User: The target is a putative pterin-4-alpha-carbinolamine dehydratase from Gordonia.

Target sequence: MDTSESVTEIRWRETSDGLIATFATGSMVRGLDFVTRVVAAAEAANHHPDIDFRYPEVRLTLITHDAENAVTDKDHALAREISGIAGEMTID

Starting nanobody, numbered sequentially: DVQLVESGGGLVQPGGSLRLSCAASGDTFNILIMGWYRQAPGKQRELVATIAIGGLKIYADSVKGRFTISRDNAKNTVYLQMNSLRPEDTAVYYCNAFKLMPDGSLRVYWGQGTLVTVSS

Advisor: All structures and changes in binding here are computed predictions, with no measurement to confirm them.

User: The first trial is L106→Y in the binder's CDR3. The leucine packs against target V35, I51 and F53, with a backbone hydrogen bond to I51. Gain or loss for binding?

Advisor: A predicted loss, with no reliable pose. Tyrosine's hydroxyl may suit this greasy patch poorly.

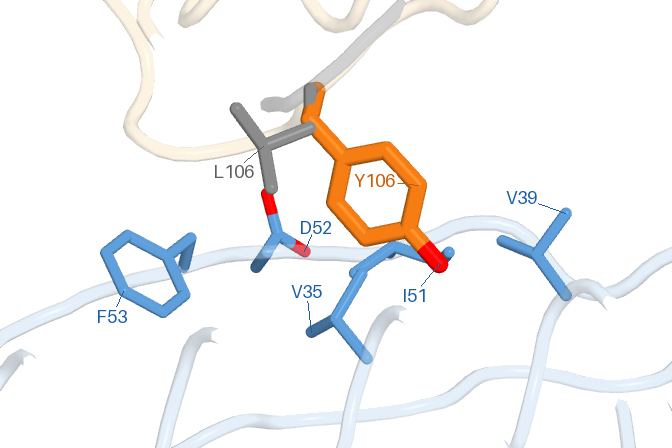
L106→Y overlaid on the earlier pose near target V35, I51 and F53, with old side chain gray, new orange and target residues blue. Dashes in these pictures mark polar contacts in a single prediction; only those that persist from model to model count as bonds in the text.

User: Determine whether binding rises after L106→P, replacing that same leucine.

Advisor: No, it is predicted to fall, again without a credible pose. Proline lacks a backbone NH and may distort the chain beside target I51.

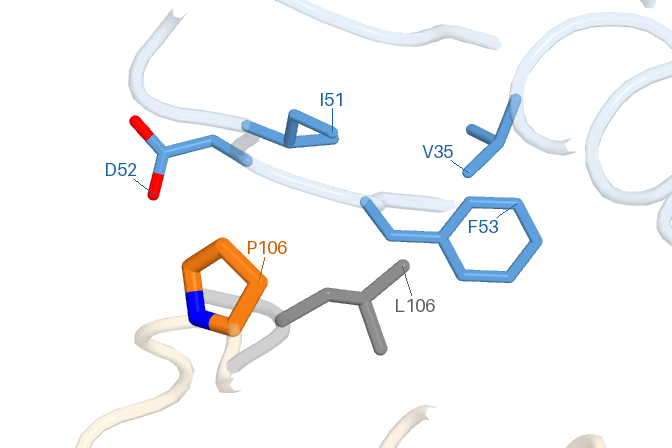
L106→P overlaid on the earlier pose near target V35, I51 and F53.

User: Briefly: G54→T and binding? This CDR2 glycine has no steady contact.

Advisor: Predicted binding improves, so this becomes the incumbent. Threonine only grazes target V29 and L32, but the interface shifts. Binder L32, L56 and I58 gain packing on target L32, D33 and T36 respectively, while framework Y37 and L47 lose contacts. The shift may matter more than threonine's own contacts.

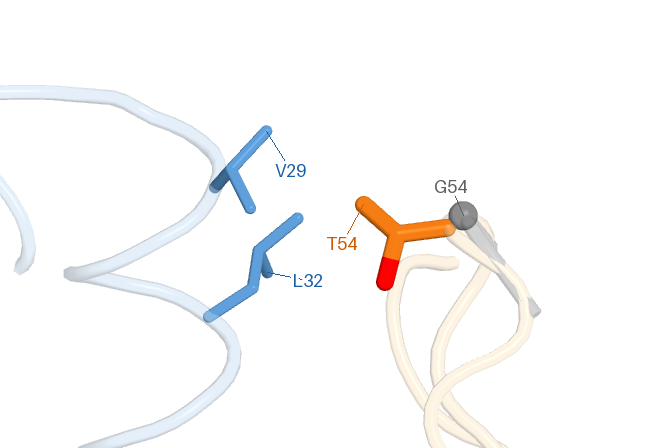
G54→T near target V29 and L32, with the old binder overlaid on the new pose.

User: Explain whether I33→Y gains or loses affinity against the incumbent. This CDR1 isoleucine rests on target V35 and T36.

Advisor: It loses a great deal of predicted affinity, and no dependable pose emerges. Burying a hydroxyl against this helix may be costly.

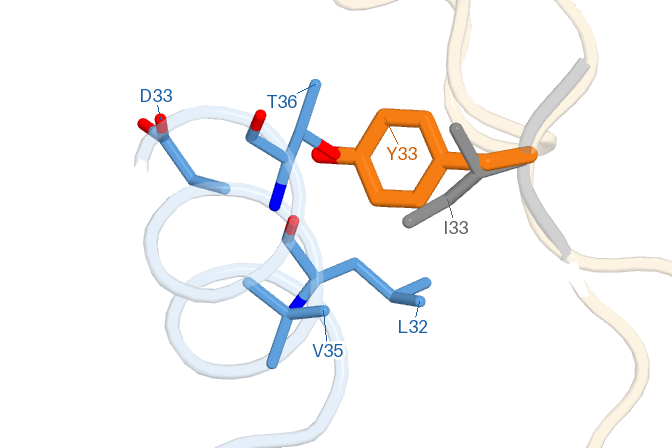
I33→Y overlaid on the earlier pose near target L32, V35 and T36.

User: Is D103→E a gain or a loss? The CDR3 aspartate's backbone hydrogen-bonds to target R54.

Advisor: Seemingly neither in the predictions, so the incumbent stays. The bond persists, as expected when it uses the backbone, and binder T54 adds packing on target L32.

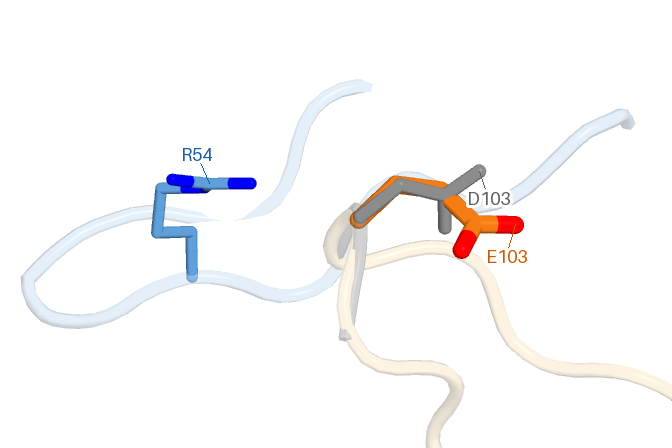
D103→E beside target R54.

User: Determine whether binding rises after I33→Y/I58→F/D103→F. I33 touches target V35 and T36, CDR2's I58 touches T36 and R37, and D103 bonds to R54.

Advisor: No, predicted binding falls sharply, with no trustworthy pose. I33→Y does that alone, so the other substitutions cannot be judged.

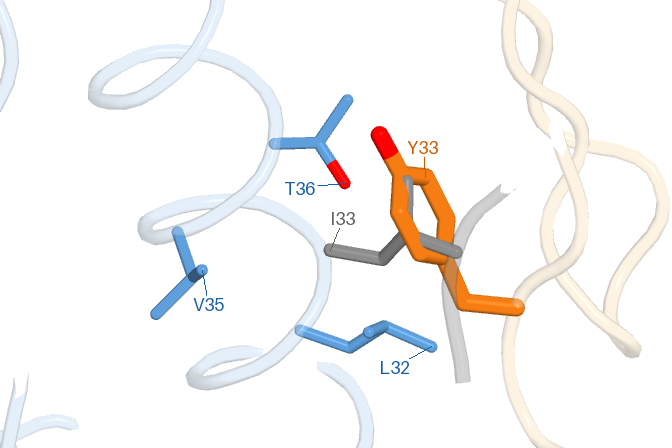
I33→Y, one of the substitutions, near target L32, V35 and T36.

User: Briefly: D103→N, at the aspartate whose backbone bonds to target R54?

Advisor: No appreciable predicted effect. Asparagine keeps the bond, suggesting the negative charge is dispensable.

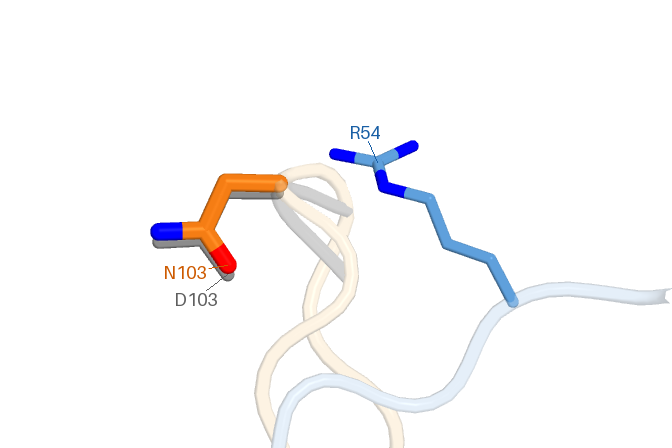
D103→N beside target R54.

User: Explain whether G104→H gains or loses affinity. This CDR3 glycine shares a backbone hydrogen bond with target F53.

Advisor: It gains predicted affinity and becomes the incumbent. Histidine keeps that bond, adds another to F53's backbone, and both packs against and hydrogen-bonds to target R54. Its polar ring apparently more than compensates for binder D103 losing its bond to R54.

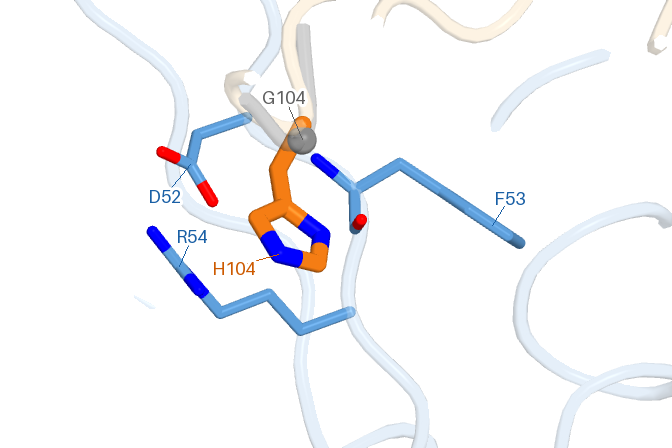
G104→H beside target D52, F53 and R54.

User: D103 now only brushes target D52 and R54. Is D103→N a gain or a loss here?

Advisor: The predictions suggest a wash. Asparagine sits just as loosely, and the incumbent stays.

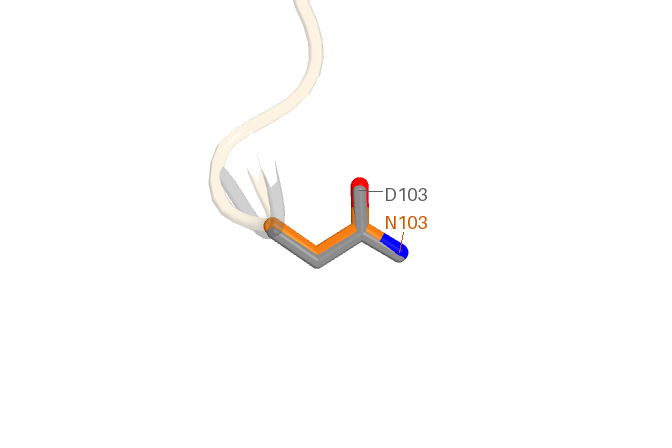
D103→N, with no target residue close enough to draw.

User: Determine whether binding rises after I33→F. The isoleucine currently touches target L32 and T36.

Advisor: No, predicted binding stays about flat, so I33 remains. Phenylalanine packs on target L32 and V35, and binder T54 gains V29. A ring evidently fits, which points to the hydroxyl as tyrosine's problem, though the background differs.

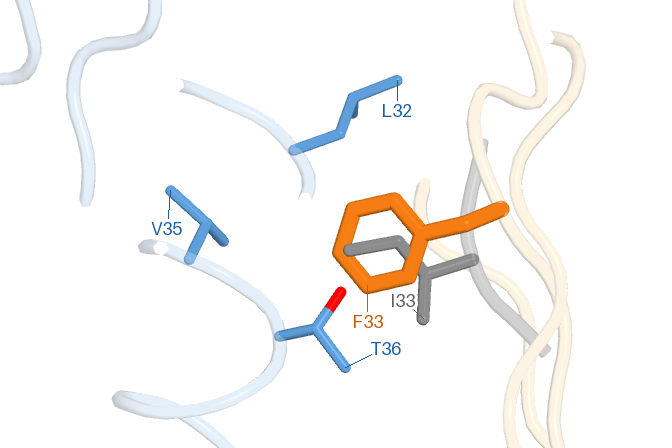
I33→F near target L32, V35 and T36.

User: Briefly: A52→V/I53→S/D103→L? In CDR2, A52 grazes target L32 and T36, and I53 grazes L32. D103 brushes D52 and R54.

Advisor: Together they impair predicted binding. V52 packs on target L32 and binder F98 gains V35, but S53 makes no steady contact and L103 only skims D52. Losing the hydrophobic isoleucine may hurt, though no substitution is isolated.

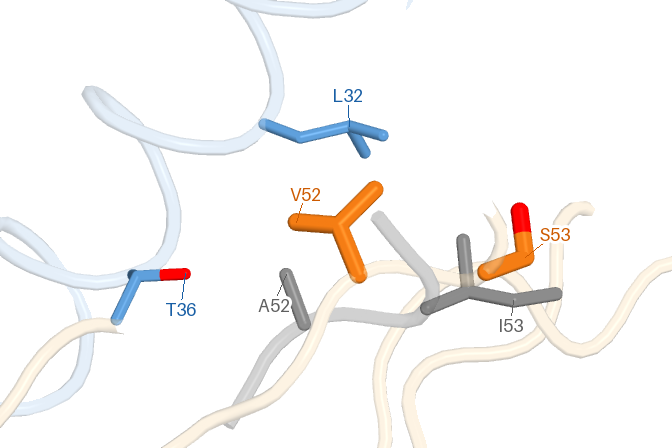
A52→V/I53→S near target L32 and T36.

User: Explain whether the binder's L32→E gains or loses affinity. This CDR1 leucine packs against target L32 and F53.

Advisor: It loses predicted affinity. Glutamate hardly reaches target L32 and leaves F53, probably because a charge is unwelcome among these nonpolar side chains.

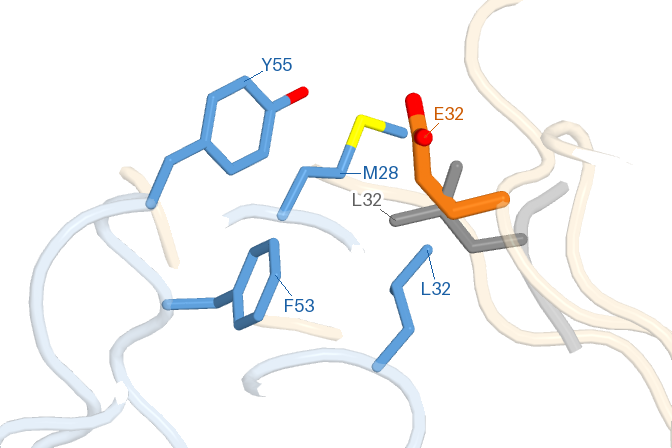
Binder L32→E near target M28, L32 and F53.

User: Is A52→P a gain or a loss? The alanine lightly touches target L32 and T36.

Advisor: Seemingly a gain in the predictions, and the new incumbent. Proline packs on target L32, while binder T54 gains V29 and F98 gains V35. Its compact ring may fill space and steady CDR2.

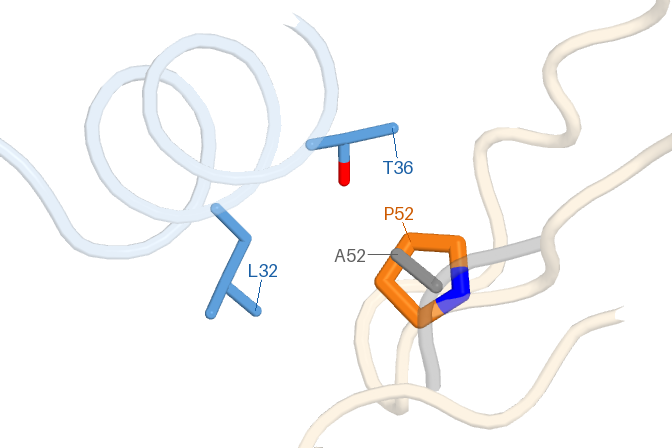
A52→P near target L32 and T36.

User: Determine whether binding rises after I33→F/T54→Y/L100→Y. I33 touches target L32, T54 touches M28 and V29, and CDR3's L100 touches F53.

Advisor: No, predicted binding falls steeply. F33 adds target V35, Y54 keeps only M28, and Y100 packs on F53 and bonds to its backbone. Binder R45 loses packing on target E43, and F98 loses V35. I33→F is neutral in its earlier trial, so the tyrosines or the combined bulk are suspect.

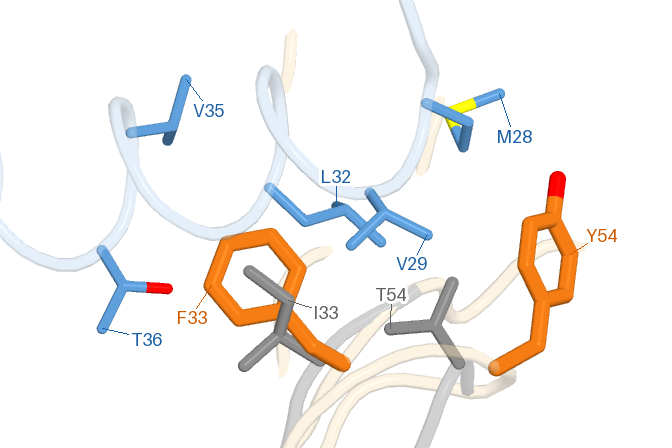
I33→F/T54→Y near target M28, V29, L32, V35 and T36.

User: Briefly: I33→L/D103→E/L106→F? I33 touches target L32, and D103 brushes D52 and R54. L106 packs on V35, I51 and F53, with a backbone bond to I51.

Advisor: Predicted binding improves, and all three enter the incumbent. L33 moves to target T36 and V39, and E103 grazes D52. F106 keeps I51 and F53 but loses V35 and the bond. Binder L47, P52 and I53 gain packing on target E43, T36 and L32 respectively, while binder L32, Q44 and R45 lose some. The binder seems to reseat, but this trial cannot apportion credit.

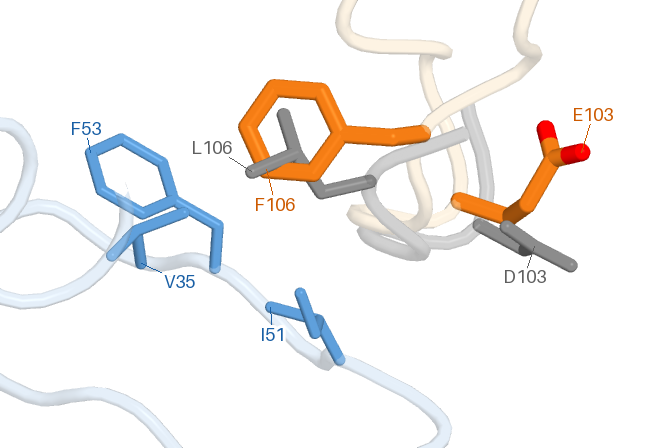
L106→F/D103→E near target V35, I51 and F53.

User: Explain whether P52→R gains or loses affinity. The proline now rests on target T36.

Advisor: It loses heavily in predicted affinity, with no convincing pose. A long, charged side chain probably cannot fit so close to the helix.

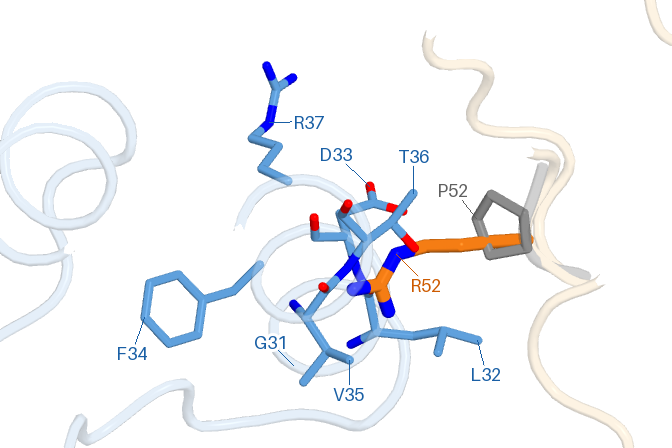
P52→R overlaid on the earlier pose near target L32, D33 and T36.

User: Is F106→M a gain or a loss? The phenylalanine packs against target I51 and F53.

Advisor: A predicted loss. Methionine keeps both contacts and restores the backbone bond to I51. Binder Q44, T50 and T54 gain packing, but L33 loses target T36 and V39, and L47 loses E43. A flexible chain may support the incumbent's pose less well than a ring.

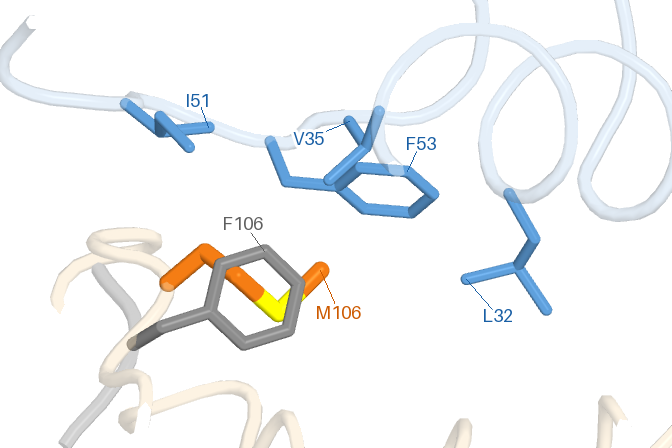
F106→M near target V35, I51 and F53.

User: Determine whether binding rises after F106→L, at the same ring lying on target I51 and F53.

Advisor: No, it is predicted to fall. Leucine recovers target V35 and the I51 bond, and some packing returns elsewhere, yet binder L33 and L47 lose the same contacts as with methionine. This reversal isolates F106 as a contributor, perhaps through how it seats the binder.

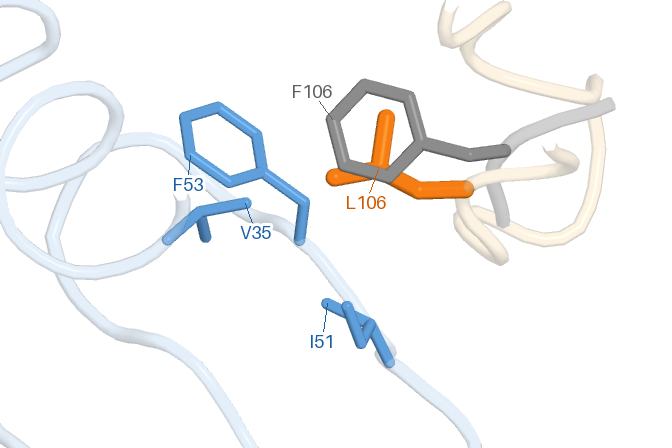
F106→L near target V35, I51 and F53.

User: Which design is best overall?

Advisor: The incumbent, carrying I33→L/A52→P/G54→T/D103→E/G104→H/L106→F. It is predicted to bind far better than the start, with a confidently modelled interface.

Final sequence: DVQLVESGGGLVQPGGSLRLSCAASGDTFNILLMGWYRQAPGKQRELVATIPITGLKIYADSVKGRFTISRDNAKNTVYLQMNSLRPEDTAVYYCNAFKLMPEHSFRVYWGQGTLVTVSS

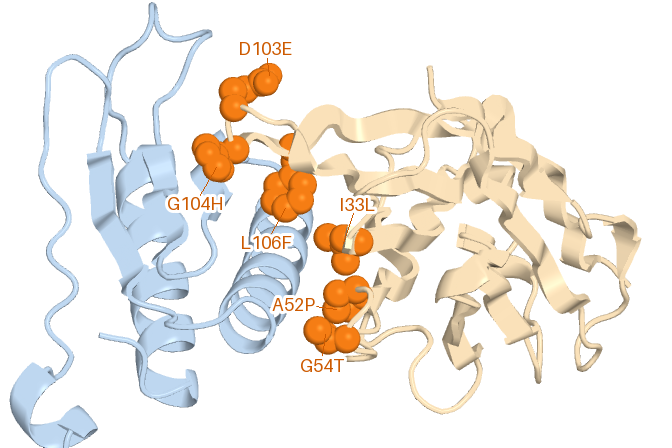
The final complex, with target pale blue, binder pale orange and side chains that differ from the start as orange spheres.

User: What does this target want from a binder?

Advisor: The predictions favor mostly hydrophobic cover for its helix from V29 to E43. Binder L32 and I53 meet target L32, binder L33 meets T36 and V39, and a compact P52 rests on T36. Binder T54 packs on target V29 and L32 and hydrogen-bonds to D33. Binder Y37, L47, L56, I58 and F98 extend the cover, though none is varied alone.

Along the target's I51 to R54 strand, they favor phenylalanine at binder 106 over leucine or methionine, even at the cost of a backbone bond. Binder L100 also packs on target F53, and histidine at 104 supplies hydrogen bonds to F53 and R54. Binder 103 accepts aspartate, glutamate or asparagine.

The predictions disfavor glutamate at binder 32, arginine at 52, tyrosine at 33 or 106, proline at 106, and aromatics introduced together at 33, 54 and 100.